Designing a nanobody against the Jupbevirus coat protein

Target, the Jupbevirus coat protein: MAIANVVIADATPVTPVNHTFVPIADGKNMRWINDTGAQTLAGQETLAVDVNRSVNAKEPHTSSLKIYDPVEILGVGGTYAVDHSCSSDVRFKFATNSTAQERLNQVRMTKNALTALETYLSGPIPWL

Starting nanobody: QVQLVESGGGLVQTGGSLRLSCAASGRTISDYAMGWFRQAPGKEREFVSSINWDGTVMFYANSVKGRFTISRDNAKNTVYLQMNSLKAEDTAVYYCAAAEEYDLGKLDPEDFDYWGQGTQVTVSS

This is the structural model for those sequences.
Amino acid sequence: MAIANVVIADATPVTPVNHTFVPIADGKNMRWINDTGAQTLAGQETLAVDVNRSVNAKEPHTSSLKIYDPVEILGVGGTYAVDHSCSSDVRFKFATNSTAQERLNQVRMTKNALTALETYLSGPIPWL
Amino acid sequence: QVQLVESGGGLVQTGGSLRLSCAASGRTISDYAMGWFRQAPGKEREFVSSINWDGTVMFYANSVKGRFTISRDNAKNTVYLQMNSLKAEDTAVYYCAAAEEYDLGKLDPEDFDYWGQGTQVTVSS
Repeated sequence: MAIANVVIADATPVTPVNHTFVPIADGKNMRWINDTGAQTLAGQETLAVDVNRSVNAKEPHTSSLKIYDPVEILGVGGTYAVDHSCSSDVRFKFATNSTAQERLNQVRMTKNALTALETYLSGPIPWL
Repeated sequence: QVQLVESGGGLVQTGGSLRLSCAASGRTISDYAMGWFRQAPGKEREFVSSINWDGTVMFYANSVKGRFTISRDNAKNTVYLQMNSLKAEDTAVYYCAAAEEYDLGKLDPEDFDYWGQGTQVTVSS
């Protein structure tokens, strides 16, 4: 099945910026890139979703969501390079005998927790 | 339990624009993912665009990317499809749809639980 272009809004104050991800692979290992404003291949944002289902009672089912957000800098001499990056990697492990409802609940609770804890997760070092 | 009514369709020349509206009643759409599908004569219903419950994630078919924009106004219980740079191949009946769960990568009609009656869009040269 073909996958669609994904536009995801960020939290930029006043007017959130939309990030447009264009699909480059589908199936169980879905991949998108956002090359808007990227000067190099390494400077592209990426979005990845992997779905793996085990037939083995000793290995869990897994699903993952990964976002990579590099920042480029123009160096002396006019060459762009990645200066730094942020990334997220969310991985779900499900028992091989888990029900569809149990797996959905696991994902939903994670979504709700991220919403509730957003400021804490993105904030400065909490022990100060 | 949610009823969806599309409006804004009509006849327009190529290169023109239309804005479709989908008014919901019965329940607030703030809990639903919303989508637009279209069906041309003799063809299967195809995905156009969808948007998550708070409007922070949007999906677009390749055929409409850059020309169509989906949006929602949860306070007015309404979803919109702004269609620009219209082409003859955009001629179809456009359907609004709602889903209680939104599954990335399954953008088929079966992923949506509630449907409107459709509104005709005809693009002439």

The site centers on a target strand running from Asn5 to Ala9. Nanobody residues Thr56, Met58 and Tyr60 pair with it through backbone hydrogen bonds, while nearby side chains cover the target's Ala4, Val6 and Trp32. Numbering is sequential along each chain and follows no antibody scheme. All structures and outcomes are computed, so they describe how good an interface looks in prediction, without experimental support.

Round 1. Q: What does F59S, in the nanobody's CDR2 loop, do? A: It brings a large predicted loss. Phe59 rests against target Ala4 and Val6, and with serine the nanobody cannot be placed reliably. A small polar side chain probably leaves this hydrophobic patch uncovered.

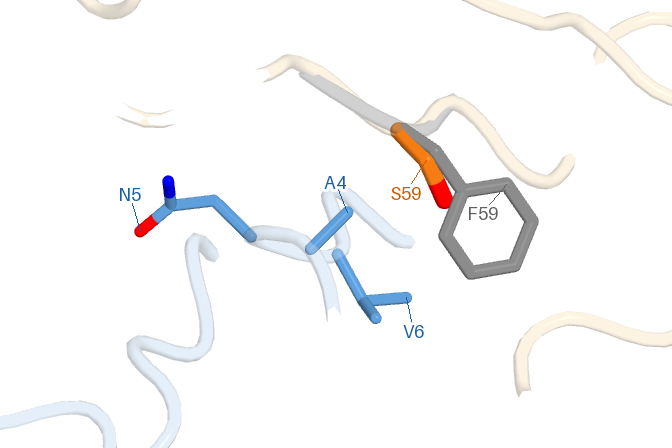
F59S overlaid on the earlier pose, with the old side chain gray, the new one orange, and target Ala4, Asn5 and Val6 blue. The close-ups each come from a single predicted structure, whose polar contacts are dashed; only those that persist from model to model count as bonds in the text.

Round 2. Q: How does T56M/M58F/E101M, spanning CDR2 and CDR3, fare? A: It comes out far behind in the prediction. Thr56 and Met58 originally pair with the backbone of target Ala9 and Val7, while Glu101 has no stable partner. The variant yields no trustworthy complex, and no single mutation can be blamed.

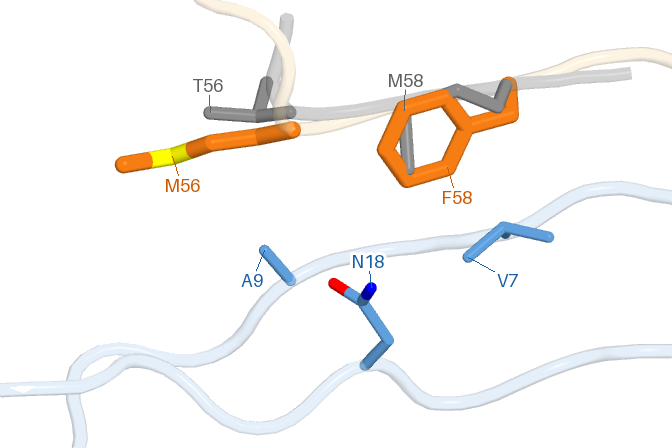
T56M/M58F beside target Val7, Ala9 and Asn18.

Round 3. Q: What about W53S, in CDR2? A: It is predicted to improve binding and enters the working design. Trp53 only grazes target Lys111, and serine makes no lasting contact. Shedding poorly used bulk may help, though the contacts offer no clear explanation.

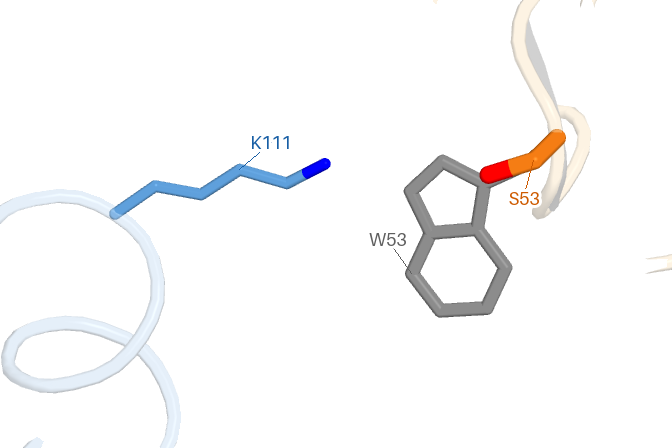
W53S near target Lys111.

Round 4. Q: What follows from M58L, in CDR2? A: It is predicted to be strongly deleterious. Met58 both hydrogen-bonds to the backbone of target Val7 and lies against that residue, but leucine gives no dependable placement. Since both are hydrophobic, methionine's flexible, unbranched shape may be what matters.

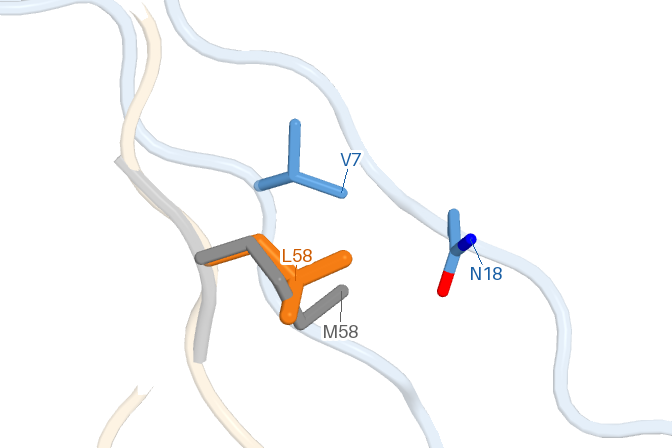
M58L overlaid on the earlier pose, with target Val7 and Asn18.

Round 5. Q: How does M58F/F59H/D108W compare? A: The predicted loss is large. Met58 and Phe59 together cover target Val7, Ala4 and Val6, whereas Asp108 in CDR3 has no regular contact. No convincing complex emerges, plausibly because of the CDR2 mutations, although their effects are not separated.

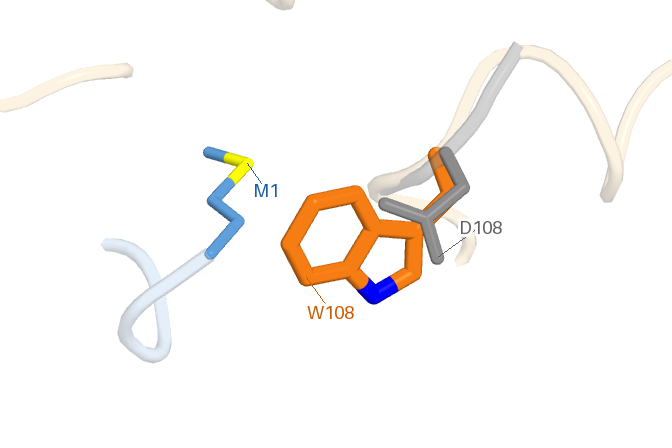
D108W overlaid on the earlier pose, near target Met1.

Round 6. Q: What happens with A99G/L107Q/D111T, all in CDR3? A: The trio comes out ahead in the prediction and is kept. Gln107 sits against target Ala4 as leucine did, and positions 99 and 111 lack steady contacts before and after. The contacts leave this gain unexplained.

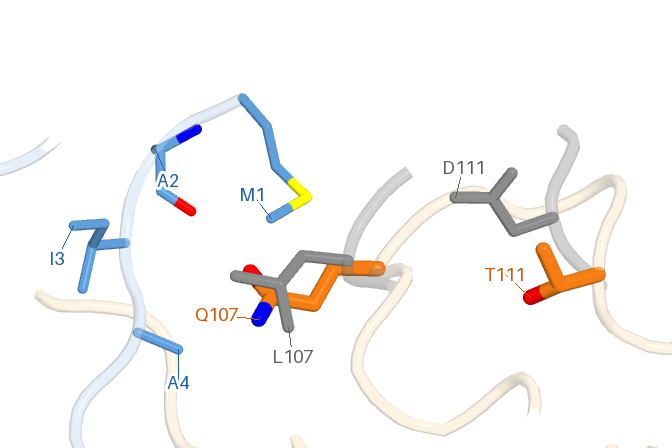
L107Q/D111T with target Met1 through Ala4.

Round 7. Q: What is the effect of F59Y? A: It is predicted to impair binding severely. Tyrosine meets target Ala4 and Val6 just as phenylalanine does, so no lost partner accounts for the result. Its added hydroxyl may be poorly accommodated in these nonpolar surroundings.

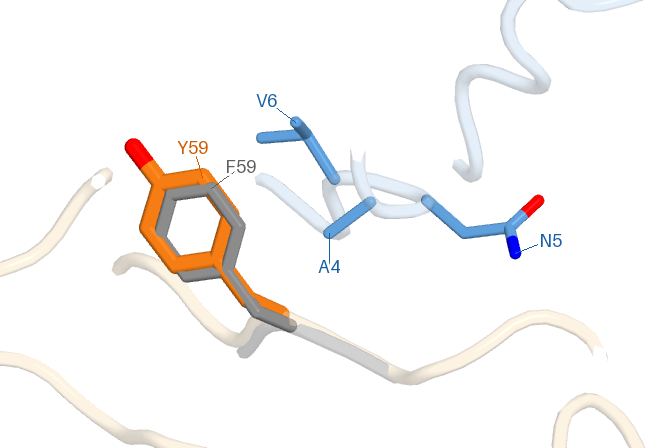
F59Y beside target Ala4, Asn5 and Val6.

Round 8. Q: And V57R, in CDR2? A: This falls far behind in the prediction. Val57 leans on target Ile8, while the arginine variant has no reliable binding position. A long, charged side chain probably suits that hydrophobic neighbor poorly.

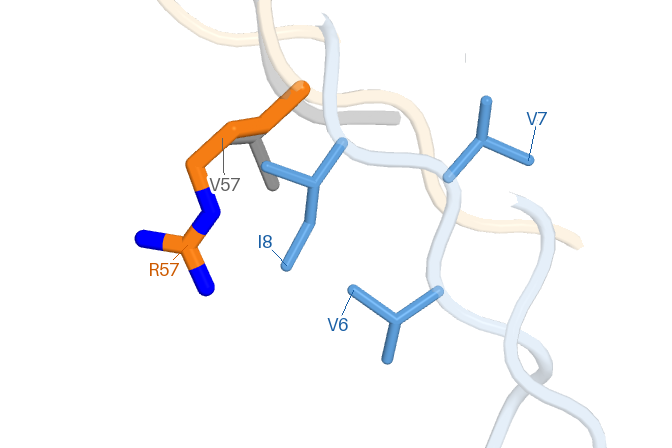
V57R overlaid on the earlier pose, with target Val6, Val7 and Ile8.

Round 9. Q: Where does M58I/F59L land? A: It gives a large predicted loss. The original pair covers target Val7, Ala4 and Val6, and the new pair produces no credible complex. Hydrophobicity alone seems insufficient, whether the trouble is branching at 58, the missing ring at 59, or both.

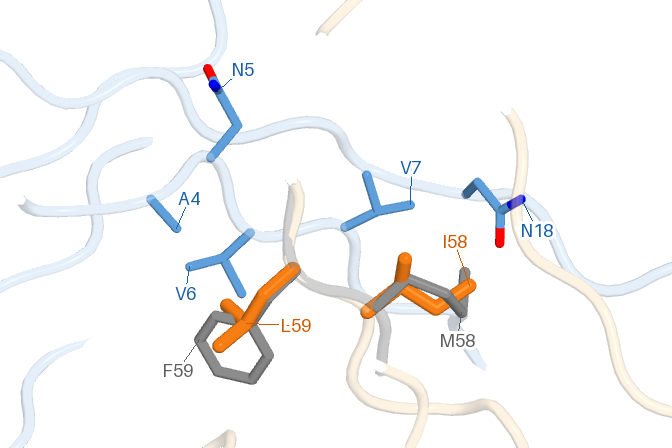
M58I/F59L overlaid on the earlier pose, with target Ala4 through Val7 and Asn18.

Round 10. Q: What does Y102Q/K106W/Q107F do in CDR3? A: It is predicted to be deleterious. Tyr102 lies against the target's helical residues Leu104 and Arg108, whereas glutamine merely brushes Arg108. Phe107 keeps target Ala4 and adds Met1 and Ile3, and position 106 stays unengaged. The lost helix packing may outweigh the additions.

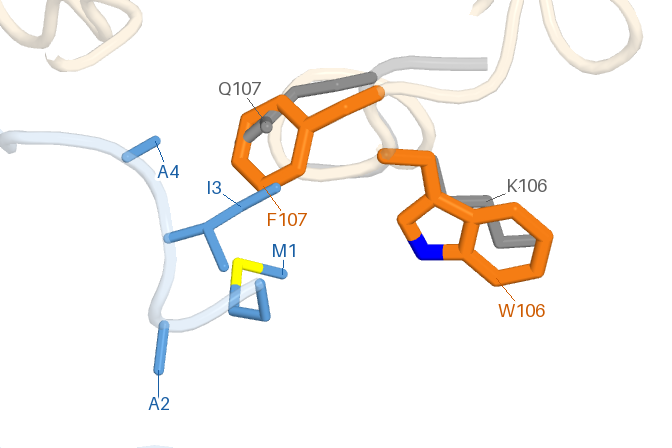
K106W/Q107F with target Met1 through Ala4.

Round 11. Q: How does F59W/Q107L fare? A: It earns a predicted gain, and both mutations join the working design. Trp59 retains target Ala4 and Val6 and also reaches Trp32, while the restored Leu107 keeps the Ala4 contact. The broader ring is a plausible cause, but it is not tested alone.

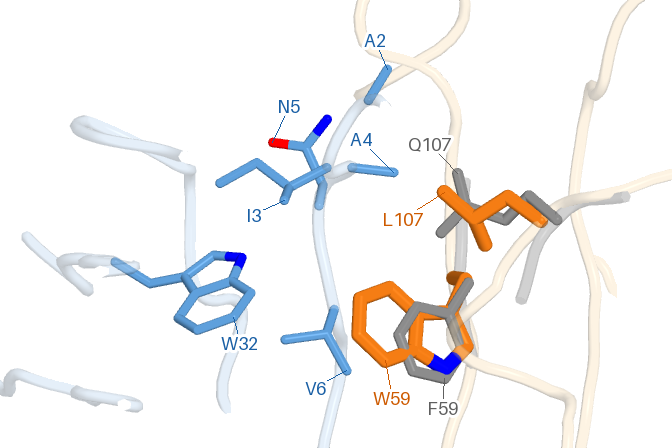
F59W/Q107L with target Ala2 through Val6 and Trp32.

Round 12. Q: What comes of L107T, in CDR3? A: It comes out behind in the prediction. Leucine nestles against target Ala4, whereas threonine only skims Met1 and Ala4, and the nanobody's Thr56 also stops packing against target Ala9. Threonine may be too short to fill the space.

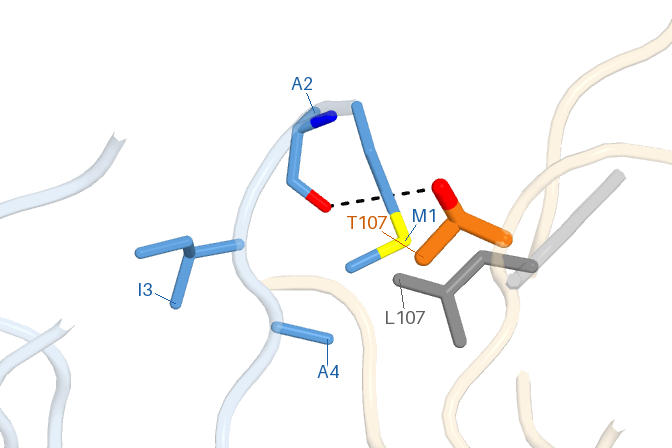
L107T beside target Met1 through Ala4.

Round 13. Q: What about V57K/M58K/L107Y? A: It is predicted to impair binding greatly. In the working design, Val57 lightly touches target Val6 and Val7, Met58 holds Val7, and Leu107 covers Ala4. The variant cannot be positioned with confidence. Two lysines beside a hydrophobic strand are suspects, though the tyrosine could contribute.

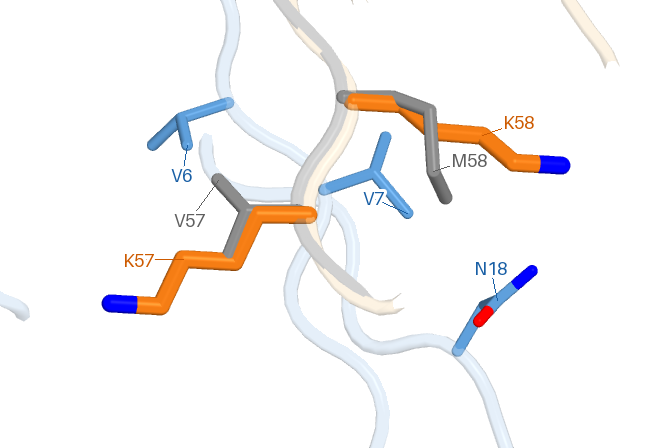
V57K/M58K overlaid on the earlier pose, with target Val6, Val7 and Asn18.

Round 14. Q: How does W59F/L107S compare? A: A large predicted loss follows. Phe59 keeps target Ala4 and Val6 but gives up Trp32, Ser107 lets go of Ala4, and Thr56 loses its packing against target Ala9. Shrinking both side chains likely uncovers too much of the patch.

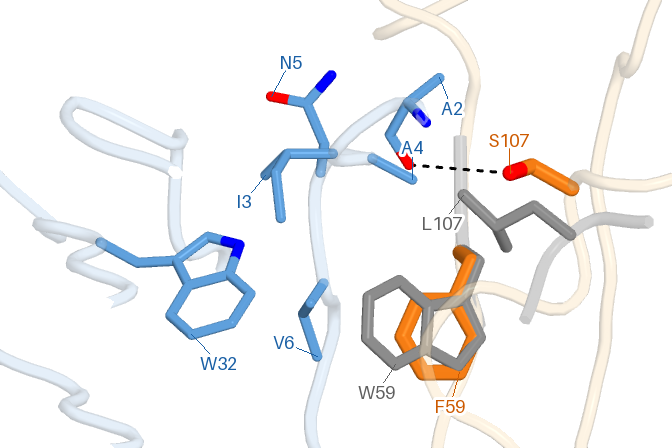
W59F/L107S with target Ala2 through Val6 and Trp32.

Round 15. Q: What results from W59M/E101Q/K106M? A: The combination is predicted to be deleterious. Of tryptophan's partners, Met59 retains only target Val6. Glu101 by now forms a salt bridge with target Lys111, which neutral glutamine trades for a faint touch on Arg108. Position 106 remains unengaged, and Thr56 loses its packing against target Ala9. Any of these losses could contribute.

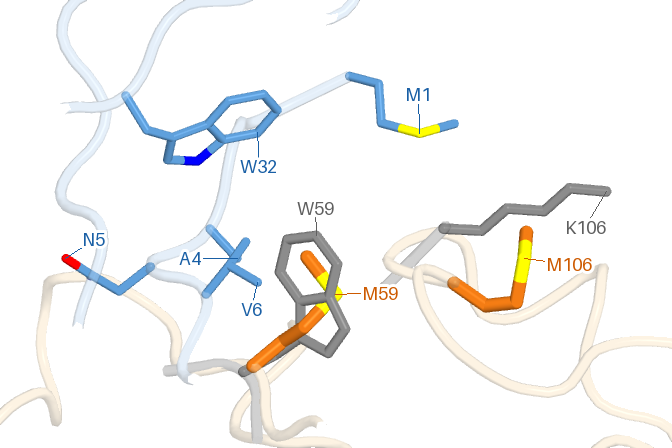
W59M/K106M with target Met1, Ala4, Asn5, Val6 and Trp32.

The best design overall comes from round 11 and carries W53S/F59W/A99G/D111T. It comes out far ahead of the starting nanobody in the prediction, with moderate confidence in its modelled interface.

Final nanobody: QVQLVESGGGLVQTGGSLRLSCAASGRTISDYAMGWFRQAPGKEREFVSSINSDGTVMWYANSVKGRFTISRDNAKNTVYLQMNSLKAEDTAVYYCAAGEEYDLGKLDPETFDYWGQGTQVTVSS

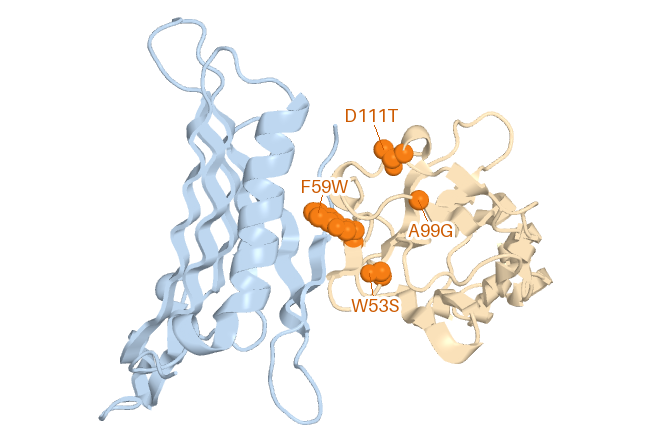
The final complex, with the target pale blue, the nanobody pale orange, and side chains that differ from the start as orange spheres.

The predictions favor a binder whose Thr56, Met58 and Tyr60 pair with the backbone of target Ala9, Val7 and Asn5, with its Lys65 also resting on Asn5. They prefer flexible methionine at 58 and a broad aromatic ring at 59, where tryptophan spans target Ala4, Val6 and Trp32. Position 107 appears to need enough length to cover target Ala4, as leucine and glutamine do, and an acidic residue at 101 complements target Lys111.

They disfavor leucine at 58, serine or tyrosine at 59, arginine at 57 and short polar residues at 107. Along the paired strand, even conservative mutations can carry a large predicted cost.